# Nanobody swaps against an NlpE N-terminal domain-containing protein

The target is an NlpE N-terminal domain-containing protein from Spirosomataceae.

Target sequence: MVFALHTVGNMKETILIYVSILIAGGSLSGCSDVDPERAAVIIQRDYTMCGACGGWFVQIDSVQYRADVAAPYNKEFTPVWIRFKKDESDGLKVWGRWINITSIRNRE

Starting nanobody, numbered sequentially along the chain: QLQLVESGGGLVQAGGSLRLSCTASGSTDLMGWFRQGPGKEREFVAVIDVSDGKTYYVDSVKGRFTISRDNAKNTLYLQMNSLKSEDTAVYYCAAIGHDSPRDGYWGKGTRVTVSS

Predicted starting complex, target first:
């Protein structure tokens, strides 16, 4: 329930989004049971010929992951909000840093 | 420029054991072992995720090979037990880290020969 990082006024637009999510989650409403969206960038297709390669590169923070990315988001350097799970089903998926995107929308 | 240096390869009789080592010159996110047998394509053997220590293996080595890492020495290991002639290969250490090439960093390899 407590989020001490909220006292700085210079981040109102970002804080407003996070505050709404946190407050709704604190009220235990069913709409707040999902993981928060992560900021990401759809970079480019991976044409590398290897067993762990392919798909699209997806930048999240300092790490590039791989994912299948559907239209209309399958465009180079596209900023998005995503939810995802790491694909740990076998060693090649882990080696390739594959993720399964569970939701995606444009980000400005 | 991450450098990977393997050691520990050699000749061993079937049923025997070897321990491969790989020292990395910098930080890594994933480290793993691949191998290439005579006349074959390079194949995945094992990977360890440096952040949480989870390990994954190709089915043919499960129960016989163990991947591990010593964080203080920045060294990756492959303990190979119950070796079979089909394990004969050049074993490559590989790593993925910050700013790595898309197919990772690779060592020069160390040769393992399993005789019957």
């Amino acid at each position: 329930m407590v989020f001490a990082l909220h006292t700085v006024g210079n981040m109102k637009e970002t804080i407003l989004i996070y505050v709404s999510i946190l407050i709704a989650g604190g009220s235990l409403s069913g709409c707040s049971d999902v993981d928060p969206e992560r900021a990401a960038v759809i970079i480019q297709r991976d044409y590398t010929m290897c067993g762990a390669c392919g798909g699209w590169f997806v930048q999240i923070d300092s790490v590039q992951y791989r994912a299948d990315v559907a239209a209309p988001y399958n465009k180079e350097f596209t900023p998005v909000w995503i939810r995802f799970k790491k694909d740990e089903s076998d060693g090649l998926k882990v080696w390739g840093r594959w993720i399964n995107i569970t939701s995606i929308r444009n980000r400005e | 420029q991450l450098q990977l240096v393997e050691s520990g390869g050699g000749l061993v009789q079937a049923g025997g054991s070897l321990r491969l080592s790989c020292t990395a010159s910098g930080s890594t996110d994933l480290m793993g072992w691949f191998r290439q047998g005579p006349g074959k394509e390079r194949e995945f053997v094992a990977v360890i995720d440096v952040s949480d220590g989870k390990t994954y293996y190709v089915d043919s080595v499960k129960g016989r090979f163990t991947i591990s890492r010593d964080n203080a020495k920045n060294t990756l290991y492959l303990q190979m037990n119950s070796l079979k002639s089909e394990d004969t290969a050049v074993y490559y250490c590989a790593a993925i880290g910050h700013d790595s090439p898309r197919d990772g960093y690779w060592g020069k390899g160390t040769r393992v020969t399993v005789s019957s």

Every structure and binding outcome here is a computed prediction, not a measurement.

## M31L + G32D

Q: What happens with M31L + G32D, at the end of the binder's CDR1 loop?

A: The mutant is predicted to bind far worse. Binder Met31 and Gly32 only graze target Trp95, yet after the swaps no reliable binding arrangement emerges. A carboxylate may be unwelcome beside that ring, or leucine may disturb the nanobody's core. The starting design remains the incumbent, the best so far.

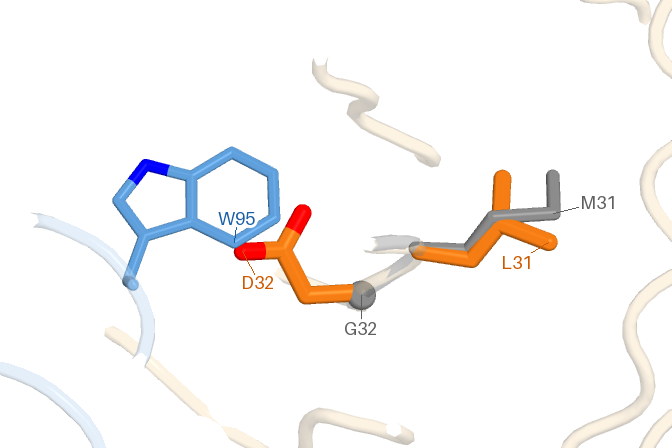
M31L + G32D laid onto the earlier design's pose near target Trp95, with old side chains gray, new ones orange and target residues blue. Dashes in these pictures mark polar contacts in a single prediction; some don't hold up in repeat predictions, and the text doesn't count them.

## L30I + G97N

Q: How does L30I + G97N, spanning CDR1 and CDR3, compare?

A: It outperforms in silico and becomes the incumbent. Binder Ile30 rests against target Val94 and Trp95, as leucine does. Binder Asn97 adds a backbone hydrogen bond with target Arg97, where glycine has no lasting partner. Elsewhere, binder Tyr56 gains target Asp90, binder Val47 loses target Gly91, and binder Asp49 nears the like-charged target Glu88. The new bond may help, but neither swap is tested alone.

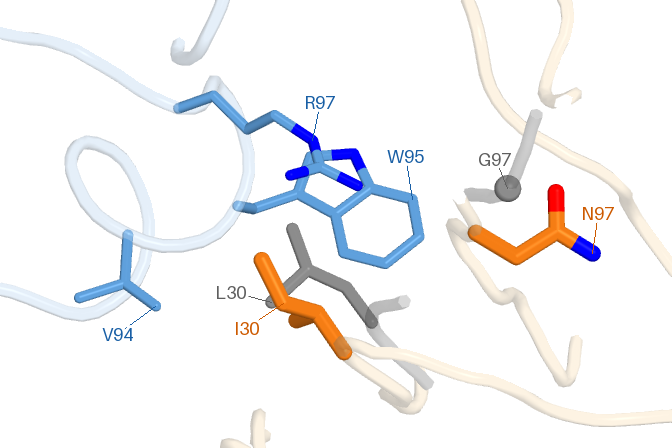
L30I + G97N with target Val94, Trp95 and Arg97.

## A95Y

Q: What does A95Y do at the base of CDR3?

A: It is predicted to destabilize the complex greatly. Alanine and tyrosine both just brush target Trp95, and binder Val47 regains target Gly91, so the contacts do not explain the drop. Perhaps the ring crowds the nanobody's own structure. The binder keeps Ala95.

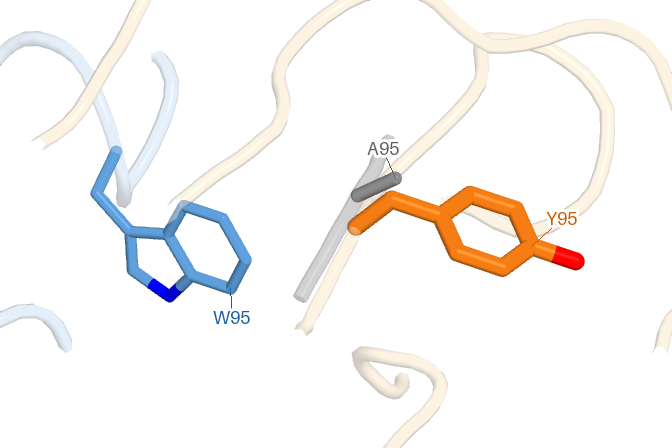
A95Y with target Trp95.

## D99T

Q: And D99T, which removes a charge farther along CDR3?

A: This swap is predicted to boost binding and is carried forward. Neither aspartate nor threonine holds a steady contact with the target, so any explanation, such as altered loop shape or overall charge, is conjecture.

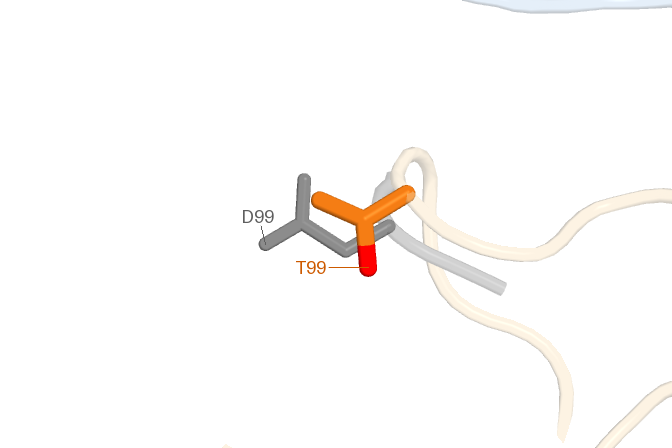
D99T, with no target residue close enough to be drawn.

## D29L

Q: What follows when D29L makes an acidic CDR1 position hydrophobic?

A: Predicted binding is about the same, and the incumbent stays. Binder Asp29 forms a salt bridge with target Arg97, whereas Leu29 merely skims target Val63. Meanwhile, binder Ile96 and Arg102 pick up contacts with target Arg97, and binder His98 hydrogen-bonds to target Ser62. These gains may offset the missing bridge.

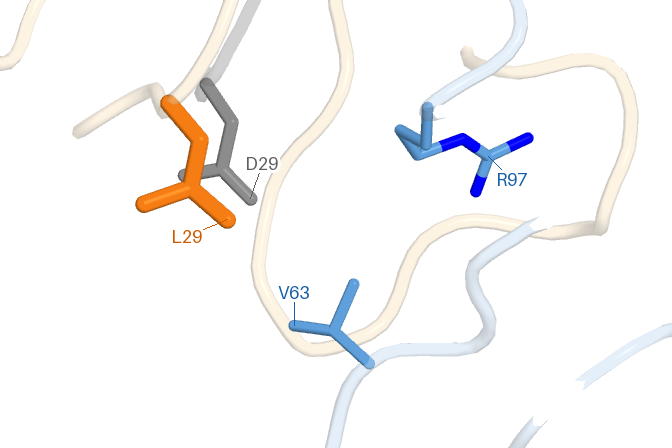
D29L with target Val63 and Arg97.

## V47S

Q: How does V47S fare, on the strand leading into CDR2?

A: It underperforms severely in silico and is dropped. Binder Val47 lies against target Gly91 and Trp95, both in a helix, while the serine mutant cannot be placed with confidence. A small hydroxyl side chain is probably a poor substitute on this nonpolar surface.

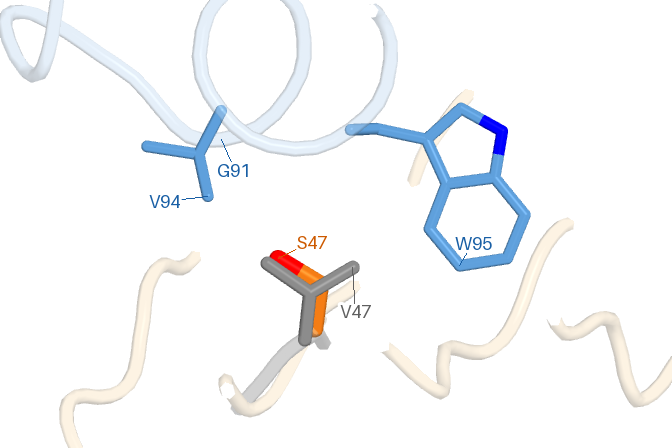
V47S with target Gly91, Val94 and Trp95.

## A95F

Q: What about A95F, a ring without tyrosine's hydroxyl?

A: It is predicted to bind far worse than the incumbent. Phenylalanine, like alanine, hardly reaches target Trp95, and binder Arg102 loses a hydrogen bond to target Gln64. With both aromatic swaps rejected, bulk looks a likelier problem than the hydroxyl.

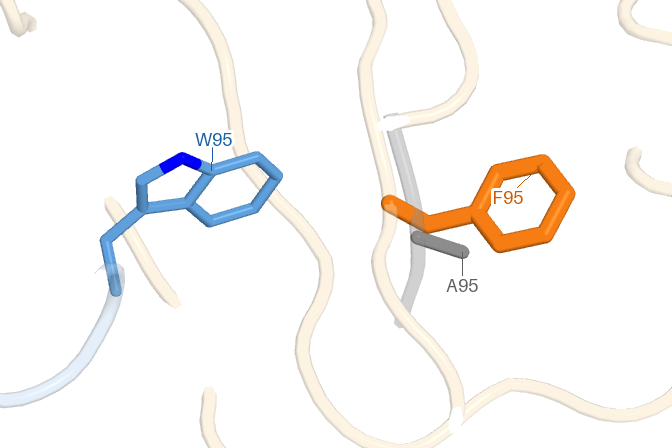
A95F with target Trp95.

## D52T + P101G

Q: Where does D52T + P101G, in CDR2 and CDR3, leave the complex?

A: The pair is predicted to destabilize it sharply and is discarded. Binder Asp52 sits near the like-charged target Glu88, while Thr52 has no persistent contact, and neither does proline or glycine at binder position 101. Removing a repulsion ought to help, so the contacts offer no explanation. Glycine may loosen CDR3, but the swaps cannot be separated.

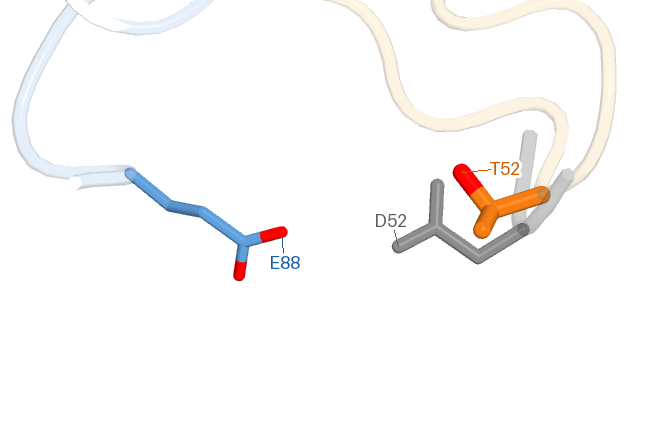
D52T with target Glu88.

## D29A + I30L

Q: Suppose D29A + I30L trims one CDR1 residue and restores its neighbor's starting identity?

A: The mutant underperforms in silico. Binder Ala29 retains only a faint touch on target Arg97 in place of the salt bridge. Binder Leu30 keeps isoleucine's partners, target Val94 and Trp95, and adds Arg97, while binder Pro101 meets target Phe57. Since D29L loses the same bridge without evident cost, that loss alone is an unconvincing cause. The incumbent stands.

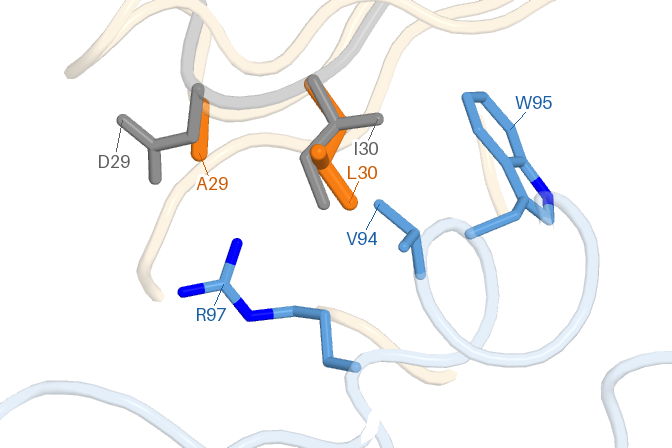
D29A + I30L with target Val94, Trp95 and Arg97.

## A95K + N97V

Q: What comes of A95K + N97V, both in CDR3?

A: They are predicted to diminish binding greatly, and neither is kept. Before and after, binder position 95 grazes target Trp95 and binder position 97 grazes target Arg97. Binder His98 even gains a backbone hydrogen bond with target Gln64, and binder Pro101 reaches target Phe57. The contacts leave the loss unexplained, though it fits a shortage of room at binder position 95. The valine may also contribute.

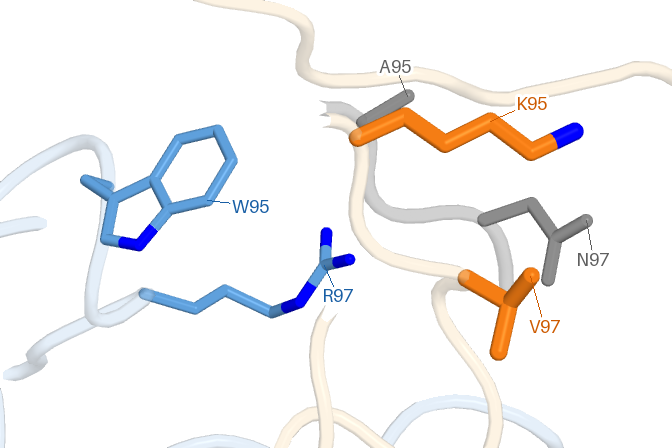
A95K + N97V with target Trp95 and Arg97.

## G32S + V47W

Q: How does the binder respond when G32S + V47W enlarges residues bordering CDR1 and CDR2?

A: It is predicted to bind far worse, so the incumbent holds. Binder Gly32 lightly touches target Trp95, and binder Val47 sits against target Gly91 and Trp95, but the mutant has no dependable placement. Either larger residue could intrude on the space the target helix occupies.

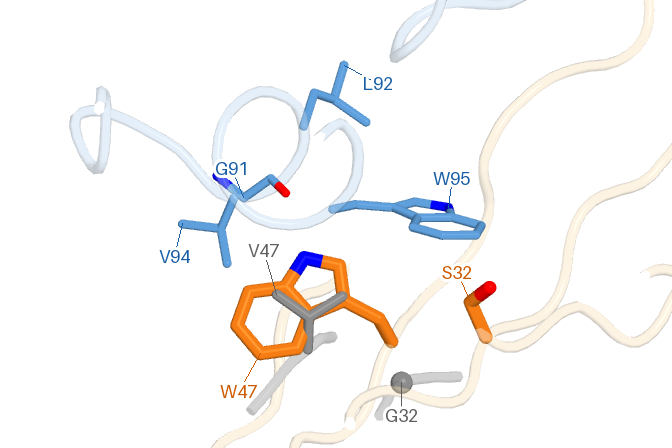
G32S + V47W with target Gly91, Leu92, Val94 and Trp95.

## I96T

Q: What is the effect of I96T, a smaller and more polar residue in CDR3?

A: It underperforms by a wide margin in silico and is set aside. Binder Thr96 still contacts target Trp95, as isoleucine does, and adds a hydrogen bond to target Arg97. That bond may not repay the loss of nonpolar surface against the ring.

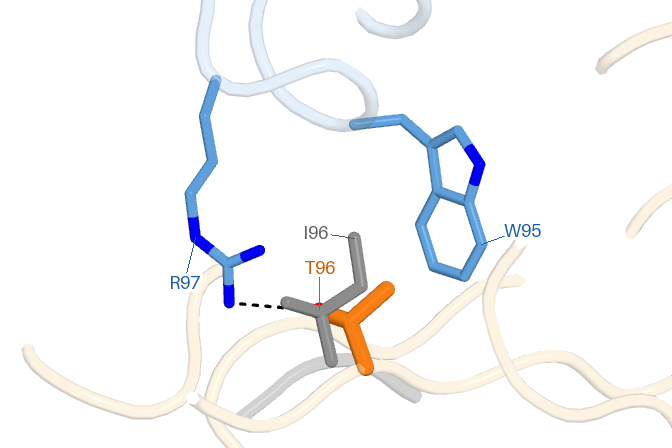
I96T with target Trp95 and Arg97.

## K54H

Q: What does K54H change, toward the end of CDR2?

A: It is predicted to diminish binding steeply. Binder Lys54 forms a salt bridge with target Glu88, whereas histidine finds no steady partner, and binder Val47 also loses target Trp95. Shorter and mostly uncharged at neutral pH, histidine probably lacks both the reach and the charge for this pairing. Lysine stays.

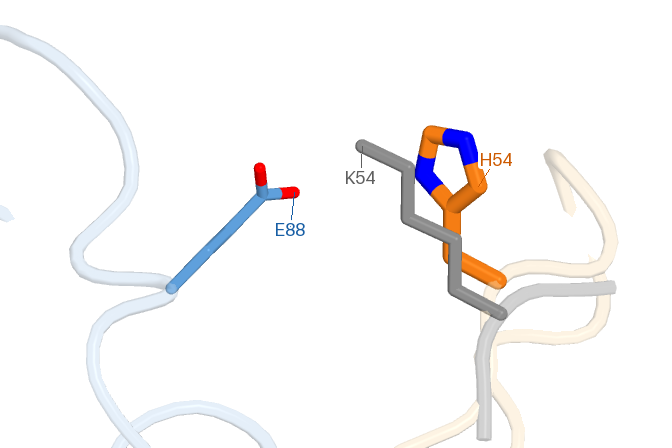
K54H with target Glu88.

## I96K

Q: And if I96K puts a long, positive side chain into CDR3?

A: The swap is predicted to stabilize the complex, giving a new incumbent. Binder Lys96 keeps isoleucine's contact with target Trp95, hydrogen-bonds to that residue's backbone and lies along target Arg97, which binder Ile30 now touches too. These gains apparently outweigh the nearby positive charges of target Arg66 and Arg97. Unlike threonine, lysine offers a long hydrocarbon stem as well as a polar tip.

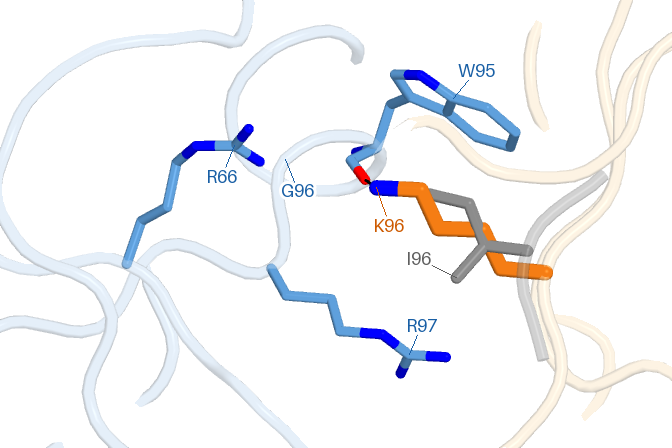
I96K with target Arg66, Trp95, Gly96 and Arg97.

## H98K + R102L

Q: What happens when H98K + R102L relocates a positive charge within CDR3?

A: The mutant roughly ties in silico, leaving the incumbent in place. Histidine and lysine both lean on target Val63. Binder Arg102 hydrogen-bonds to target Gln44 and Gln64 and rests on Phe57. Leucine gives up those bonds but nestles against target Phe57, Gln64, Arg66 and Arg97. Packing may replace polar bonding here, although the two swaps could also cancel.

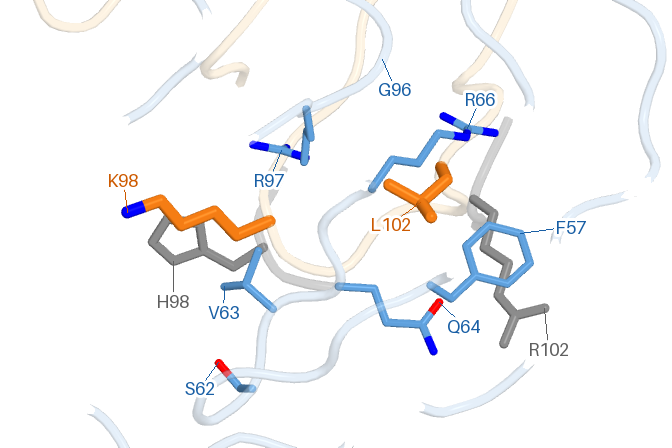
H98K + R102L with target Phe57, Ser62, Val63, Gln64, Arg66, Gly96 and Arg97.

## D29L + K96V

Q: How does D29L + K96V do, making two charged loop residues hydrophobic?

A: It is predicted to bind worse and is not adopted. Binder Leu29 again trades the salt bridge with target Arg97 for a glancing touch on target Val63. Binder Val96 still meets target Trp95 and Arg97 but lacks lysine's hydrogen bond, and binder Asn97 loses its backbone bond with target Arg97. Valine is the likelier cause, though D29L's neutral result comes from an earlier incumbent.

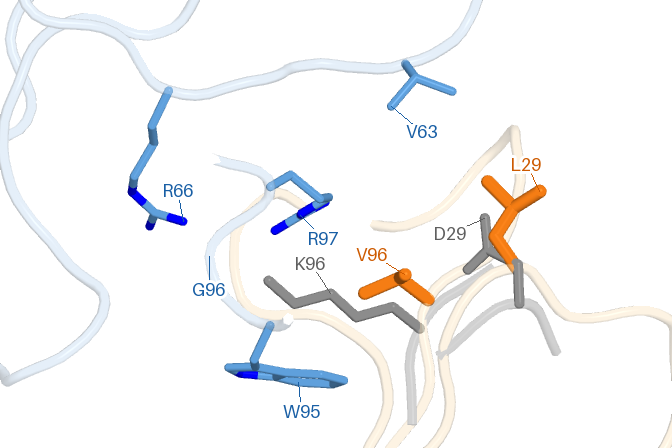
D29L + K96V with target Val63, Arg66, Trp95, Gly96 and Arg97.

## Y56F + A94R

Q: What about Y56F + A94R, just past CDR2 and at the start of CDR3?

A: The pair is predicted to destabilize the complex greatly. Binder Phe56 keeps tyrosine's contacts with target Gly91 and Val94 but exchanges Asp90 for Glu88. Binder Arg94, like alanine, sits against target Trp95. Binder Phe34 gains target Leu92, and binder Asp49 forms a salt bridge with target Lys86, so the contacts show no clear cause. Arginine may be costly to bury, or the lost hydroxyl may matter. The incumbent remains.

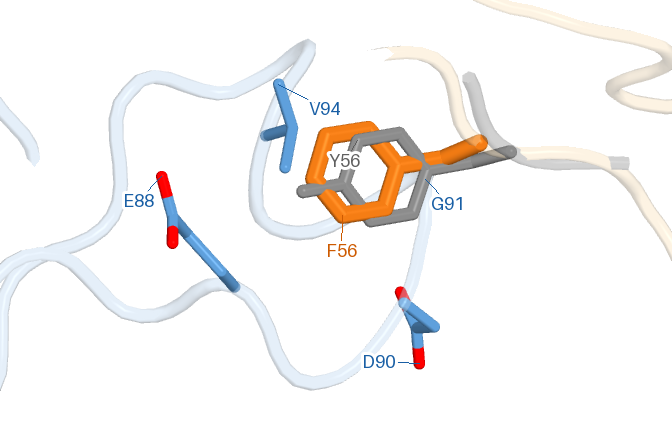
Y56F with target Glu88, Asp90, Gly91 and Val94.

## L30I + I96K + G97N + D99T

The best design overall carries these swaps and is predicted to bind far better than the start, with a confidently modelled interface.

Its sequence: QLQLVESGGGLVQAGGSLRLSCTASGSTDIMGWFRQGPGKEREFVAVIDVSDGKTYYVDSVKGRFTISRDNAKNTLYLQMNSLKSEDTAVYYCAAKNHTSPRDGYWGKGTRVTVSS

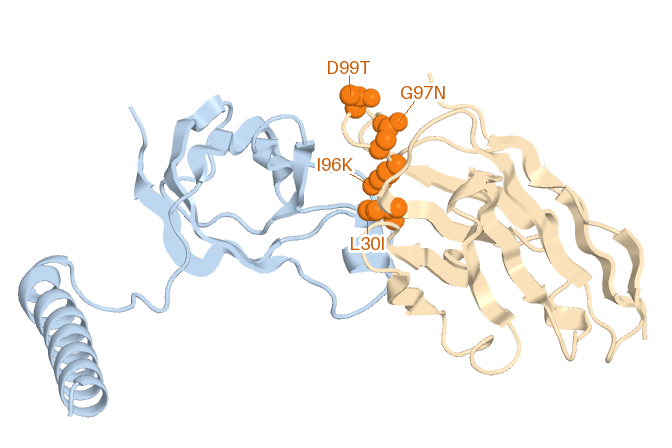
The whole final complex, target pale blue and binder pale orange, with side chains that differ from the start as orange spheres.

Q: What does this target want from a binder?

A: The predictions favor a largely nonpolar cradle for its helix. Binder Ile30, Phe34, Ala94, Trp106 and the stem of Lys96 surround target Trp95. Binder Phe44, Val47 and Tyr56 between them cover target Gly91, Leu92 and Val94.

Around that cradle, they favor lysine at binder position 54, pairing with target Glu88, and at binder position 96, reaching the backbone of target Trp95. Binder Asn97 bonds with target Arg97, though its predicted benefit is seen only together with Ile30. Binder Thr99 is preferred to aspartate despite having no steady contact. Binder positions 29 and 102 appear more forgiving: each accepts leucine, the latter alongside H98K.

The predictions argue against large residues at binder position 95, serine at 47, histidine at 54, and threonine or possibly valine at 96. Replacing binder Gly32, Ala94 or Pro101 also looks risky, although that evidence comes only from paired swaps.